The target was dynein light chain from Echinostomatoidea.

Target sequence: MDETSAVVQGCTMSDEMLEDAVFTAAEAMEKFEQNRDVATYIKREFDRKHSETWHCIVGRDYGSFISHEAEHFVDFKSGDRAVLLYRTC

Starting nanobody binder, numbered sequentially like the target: QVQLVESGGGLVQAGGSLRLSCTASGRTSSILILAWFRQAPGKEREFLATVRVSTGTTYYMDSVKGRFTISRDKGKNTVYLQMDSLKPEDTAVYYCTALVKDRNAYFYWGQGTQVTVSS

Predicted complex (target, then binder):
Amino acid sequence: MDETSAVVQGCTMSDEMLEDAVFTAAEAMEKFEQNRDVATYIKREFDRKHSETWHCIVGRDYGSFISHEAEHFVDFKSGDRAVLLYRTC
Amino acid sequence: QVQLVESGGGLVQAGGSLRLSCTASGRTSSILILAWFRQAPGKEREFLATVRVSTGTTYYMDSVKGRFTISRDKGKNTVYLQMDSLKPEDTAVYYCTALVKDRNAYFYWGQGTQVTVSS
Repeated sequence: MDETSAVVQGCTMSDEMLEDAVFTAAEAMEKFEQNRDVATYIKREFDRKHSETWHCIVGRDYGSFISHEAEHFVDFKSGDRAVLLYRTC
Repeated sequence: QVQLVESGGGLVQAGGSLRLSCTASGRTSSILILAWFRQAPGKEREFLATVRVSTGTTYYMDSVKGRFTISRDKGKNTVYLQMDSLKPEDTAVYYCTALVKDRNAYFYWGQGTQVTVSS
């Protein structure tokens, strides 16, 4: 079982914003069990902290392809779940 | 590349204390975040505590806030989890993690250390 490292699939964010994404995902996953609730929390926190409009997808197995604002995109795994977070505006 | 090695796990009685250590080696200058997770039998891994390397800002899960303290050894790439007032519910494998960003970003995980809290 090769779980000793994980990869951020893609990231065009400042270091501070990436740190915020990881912290916020940790908070969300503590507070909520359901992936939709986790995604809602992350989206709302980023809208509040980093200006609207953010979109978030949380899941274990999905494909994605999206357009996003430059420097406002991350796709990473937190524990067993993937988090896609990006801004359009 | 970053390698993480945890130590300090073991058996402790409820109400007791334990300090876990995690030493990072390799290309450690690009570590942004250090964190601790745990996984109890039959459960998913859960977040416990984290620290931003640049600012020292910390965040704790509510269930461990006030009991657990994350800290770093100055000048060394070692993060600690001081666990006080331990409960049987804290029994789990504890994992150290690091978020590393050079050009790409990666999460690295240690092998884990077992903590068992007896009633």

Every structure and outcome here was computed, and none rests on a binding measurement.

## Round 1: L32Y/V51L

In the binder, L32 of CDR1 packed against the target's helical D15 and E19, while V51 of CDR2 grazed target F23. The L32Y/V51L variant's predicted engagement with the target faded. It could not be placed reliably, so its contacts were unknown. Either larger side chain might have caused crowding.

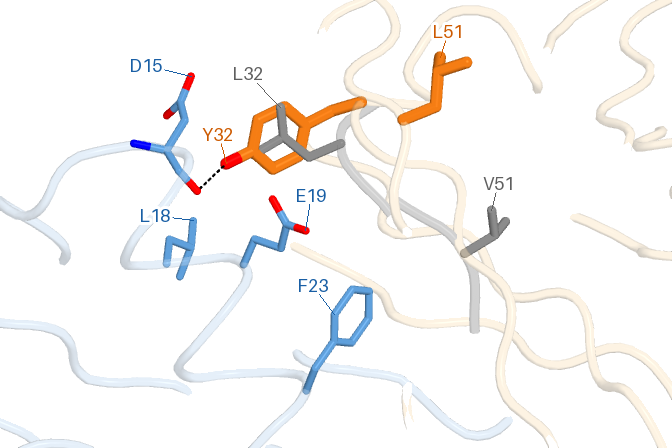
L32Y/V51L near target D15, L18, E19 and F23, with old side chains gray, new ones orange and target residues blue. Throughout, dashed lines are the polar contacts of just the one model drawn; only those that persist from model to model count as bonds in the text.

## Round 2: L32I

L32I swapped the leucine against target D15 and E19 for its isomer. The complex was predicted to be looser than with the parent sequence, and no dependable binding arrangement emerged. Isoleucine matches leucine in size but branches nearer the backbone, suggesting that shape mattered here.

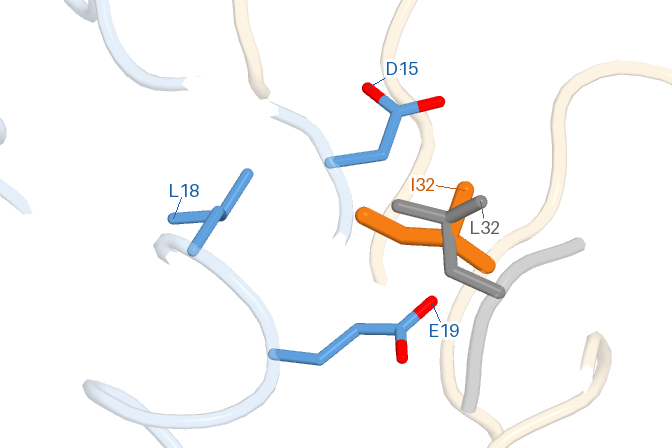
L32I near target D15, L18 and E19.

## Round 3: Y106L

Y106L replaced a CDR3 tyrosine that rested on target V7. In the prediction, this was a neutral edit for binding. Leucine only brushed target A6, V8 and Q9, and binder A105 lost its packing on V8. The ring apparently contributed little.

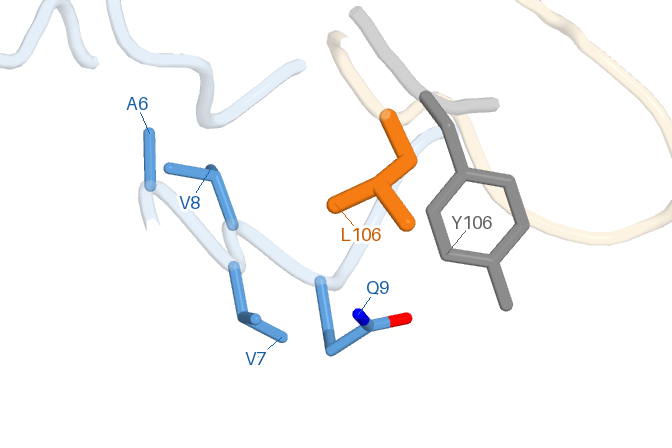
Y106L near target A6, V7, V8 and Q9.

## Round 4: Y108D

Y108D put a small acid in place of the CDR3 ring lying against target S5. Predicted affinity showed no real departure from the parent sequence. Aspartate made no lasting contact, binder Y106 left target V7, and binder F107 lost its backbone hydrogen bond to target A6. The hold on the target's N-terminal stretch therefore seemed dispensable.

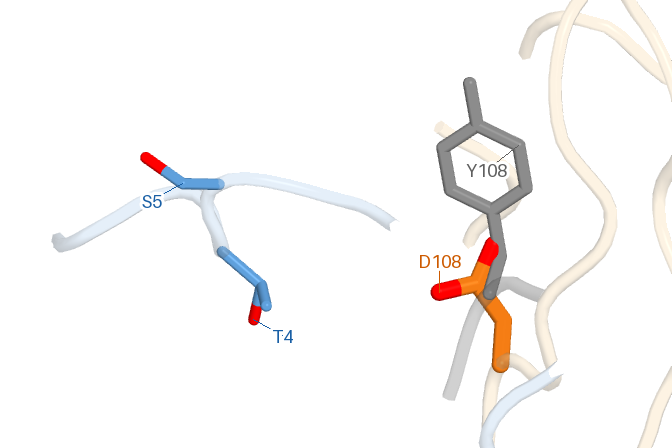
Y108D near target T4 and S5.

## Round 5: L32Y

L32Y, this time alone, replaced the leucine touching target D15 and E19. The binder's modelled hold on the target loosened, and its placement became uncertain. Tyrosine was thus enough to do harm without V51L, perhaps because its rigid ring fitted poorly against the helix.

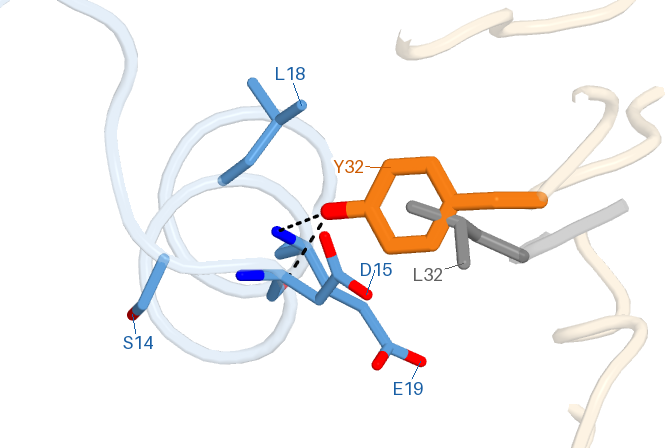
L32Y near target S14, D15, L18 and E19.

## Round 6: Y108L

Y108L exchanged the tyrosine on target S5 for a nonpolar, nonaromatic residue. The edit hardly moved predicted binding. Leucine kept only a glancing touch on S5. As with aspartate, losing the ring seemed to cost little.

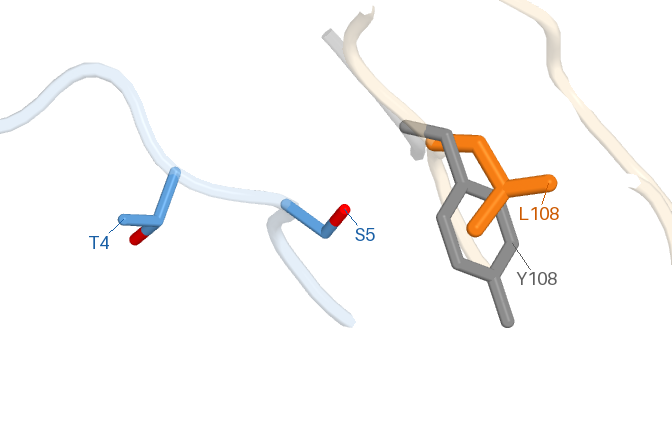
Y108L near target T4 and S5.

## Round 7: Y59W

Y59W enlarged a CDR2 residue that packed on target F23 and hydrogen-bonded to target E30. The variant's predicted engagement with the target intensified greatly, and it became the parent sequence.

Tryptophan gave up that hydrogen bond but lay across target F23, A26, E27 and E30. Its broad indole probably covered more of the helix face, including the nonpolar stems of the glutamates.

Contacts also shifted elsewhere. In the binder's framework, E44 packed against target D80, R45 formed a salt bridge with D80, and F47 met target V22. In CDR3, A105 left target V8, and F107 lost both its packing and its backbone bond with target A6. The gain may have reflected this wider resettling too.

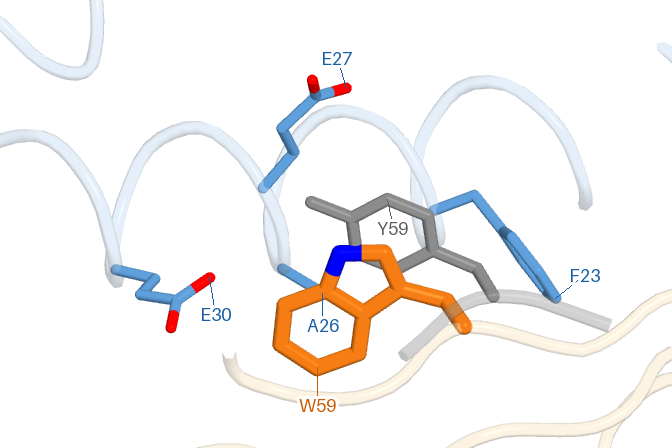
Y59W near target F23, A26, E27 and E30.

## Round 8: T57S

T57S removed a methyl group from a CDR2 residue that just reached target F23. The modelled complex was about as tight as with the parent sequence. Serine touched F23 just as lightly, and binder W109 gained a backbone hydrogen bond to target T4. The methyl probably buried too little surface to matter.

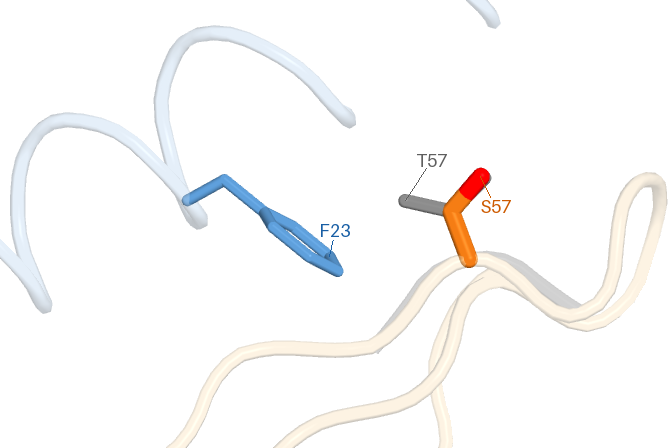
T57S near target F23.

## Round 9: L32N/T57W

L32N/T57W made the binder's contact with target D15 and E19 polar and added bulk at the edge of target F23. The pair was a large downgrade to predicted binding, leaving no trustworthy model of the complex. Lost nonpolar packing at 32 or crowding at 57 could have been responsible, but neither edit was tested alone.

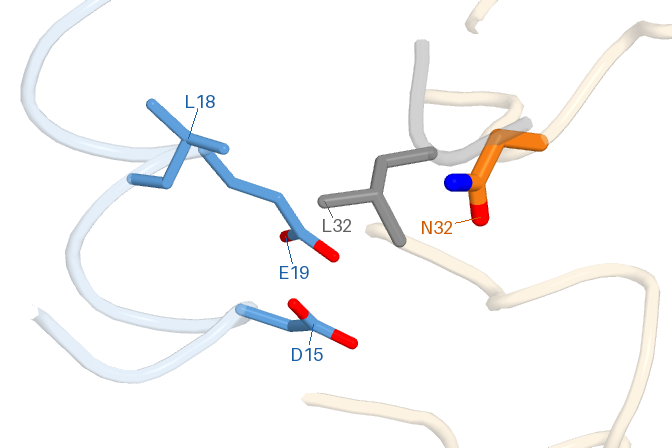
L32N near target D15, L18 and E19.

## Round 10: S54Y

S54Y enlarged a CDR2 serine that skimmed target E19. Computed affinity stayed level with the parent sequence. Tyrosine found no steady partner, so its extra bulk presumably lay outside the interface.

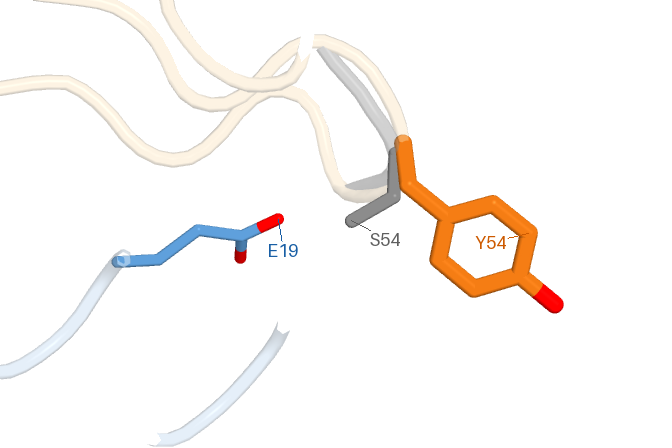
S54Y near target E19.

## Round 11: K101Y

K101Y replaced a CDR3 lysine that formed a salt bridge with target D15, hydrogen-bonded to the backbone of M13, and packed on D15 and L18. The binder's predicted hold loosened sharply, and its position on the target was left unresolved. Tyrosine lacks the charge needed for the salt bridge, and its stiff ring probably could not follow lysine's path to the backbone.

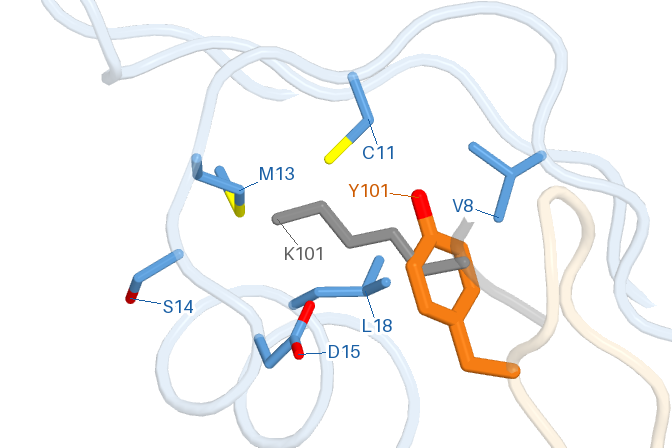
K101Y near target V8, C11, M13, S14, D15 and L18.

## Round 12: L32V/N104Q

L32V/N104Q shortened the binder's leucine on target D15 and E19 and lengthened a CDR3 asparagine that brushed target Q9. The combination severely impaired predicted binding, and no reliable placement was found. The other results at 32 made short, branched valine the likelier cause, although N104Q could not be excluded.

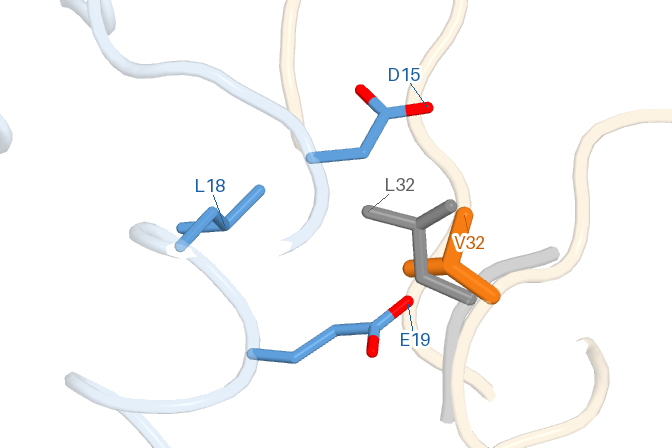
L32V near target D15, L18 and E19.

## Round 13: Y108F

Y108F removed the hydroxyl from binder Y108, which in the current parent sequence packed on target A6. The variant's engagement with the target likely remained steady. Phenylalanine kept the A6 contact, consistent with a position that had tolerated very different side chains.

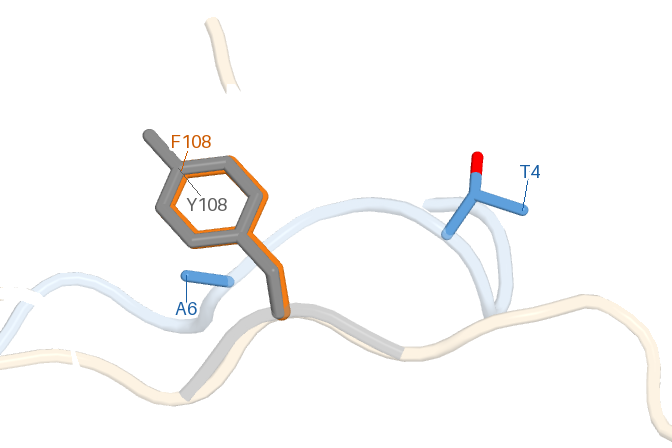
Y108F near target T4 and A6.

## Round 14: K101R

K101R substituted another base for the lysine contacting target M13, D15 and L18. The predicted complex was essentially no different in strength from that of the parent sequence. Arginine retained the M13 backbone hydrogen bond and the D15 salt bridge but lost the packing on D15 and L18. Set beside K101Y, this suggested that a flexible, positive hydrogen-bond donor mattered more than the packing.

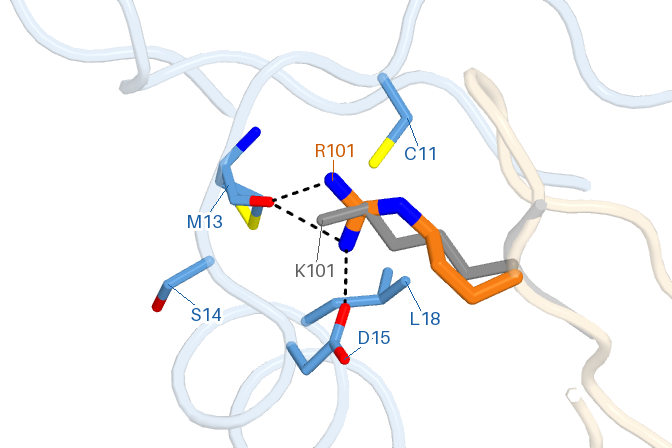
K101R near target C11, M13, S14, D15 and L18.

## Round 15: Y106D

Y106D replaced the CDR3 tyrosine that by now lay on target A6, V7 and V8. This was an upgrade to predicted binding, and it joined Y59W in the parent sequence. Aspartate had no persistent contact with the target, and binder Y108 lost its packing on A6. These losses did not explain the gain, though they agreed with Y106L in suggesting that the ring was unnecessary.

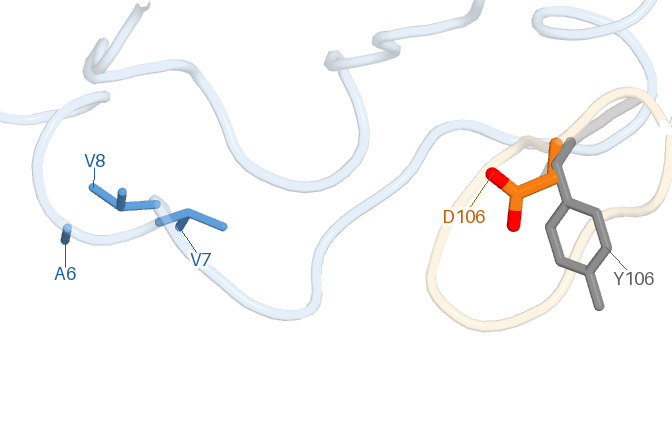
Y106D near target A6, V7 and V8.

## Round 16: T50L/R103S

T50L/R103S changed a CDR2 threonine packed on target F23 and a CDR3 arginine that grazed target C11. Predicted affinity improved over the parent sequence, and both edits were kept. Leucine still packed on F23, while serine made no stable contact. A larger, fully nonpolar side chain may have suited the phenyl ring better, but the edits came together, so neither could be credited alone.

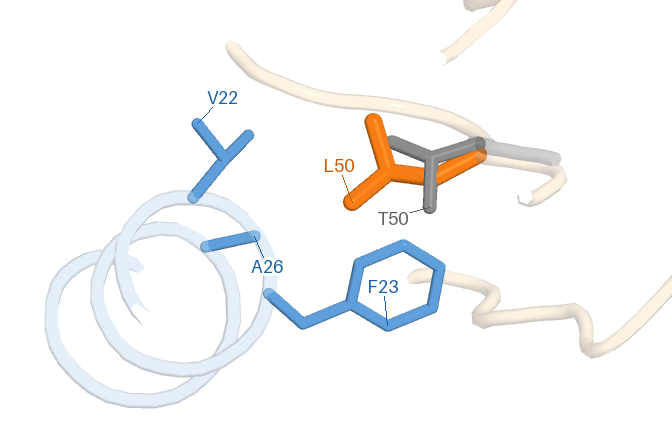
T50L near target V22, F23 and A26.

## What the predictions favored

The best design carried T50L/Y59W/R103S/Y106D. It was predicted to bind far better than the start, with a confidently modelled interface.

Final sequence: QVQLVESGGGLVQAGGSLRLSCTASGRTSSILILAWFRQAPGKEREFLALVRVSTGTTWYMDSVKGRFTISRDKGKNTVYLQMDSLKPEDTAVYYCTALVKDSNADFYWGQGTQVTVSS

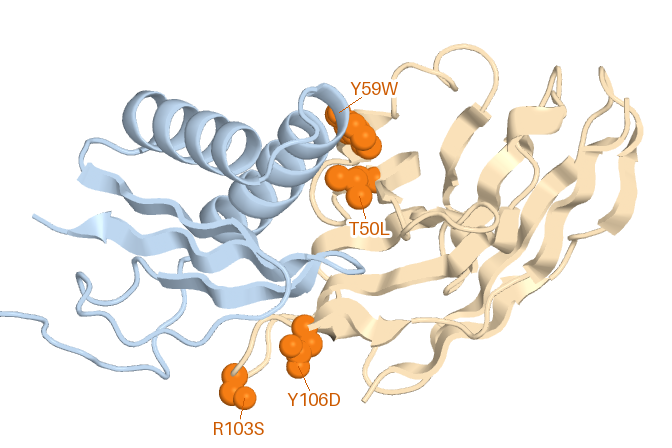
The whole final complex, with the target pale blue, the binder pale orange and side chains that differ from the start as orange spheres.

The predictions favored nonpolar coverage of the target helix running from D15 to E30. Target F23 was central, contacted by binder I33, L50, R52 and W59. Tryptophan at 59 gave the clearest gain, reaching along to A26, E27 and E30 and, in the final model, hydrogen-bonding to E27. Binder L32, L99 and A105 covered target L18, while I33, F47, L99 and F107 covered V22. Apart from L32, those contacts with L18 and V22 were not tested by edits.

Positive side chains complemented the target's acids. Lysine or arginine suited binder position 101, opposite D15 and the M13 backbone. Binder R52 paired with E19 and D20, and R45 with D80, while binder E44 paired with target R60, though these three binder residues were never varied.

The predictions argued against tyrosine at 101 and against replacing L32, since every variant that did so fared worse. They gave little reason to add bulk at 54 or to preserve the CDR3 contacts with the target's N-terminal stretch, where position 108 was tolerant and aspartate was favored over tyrosine at 106.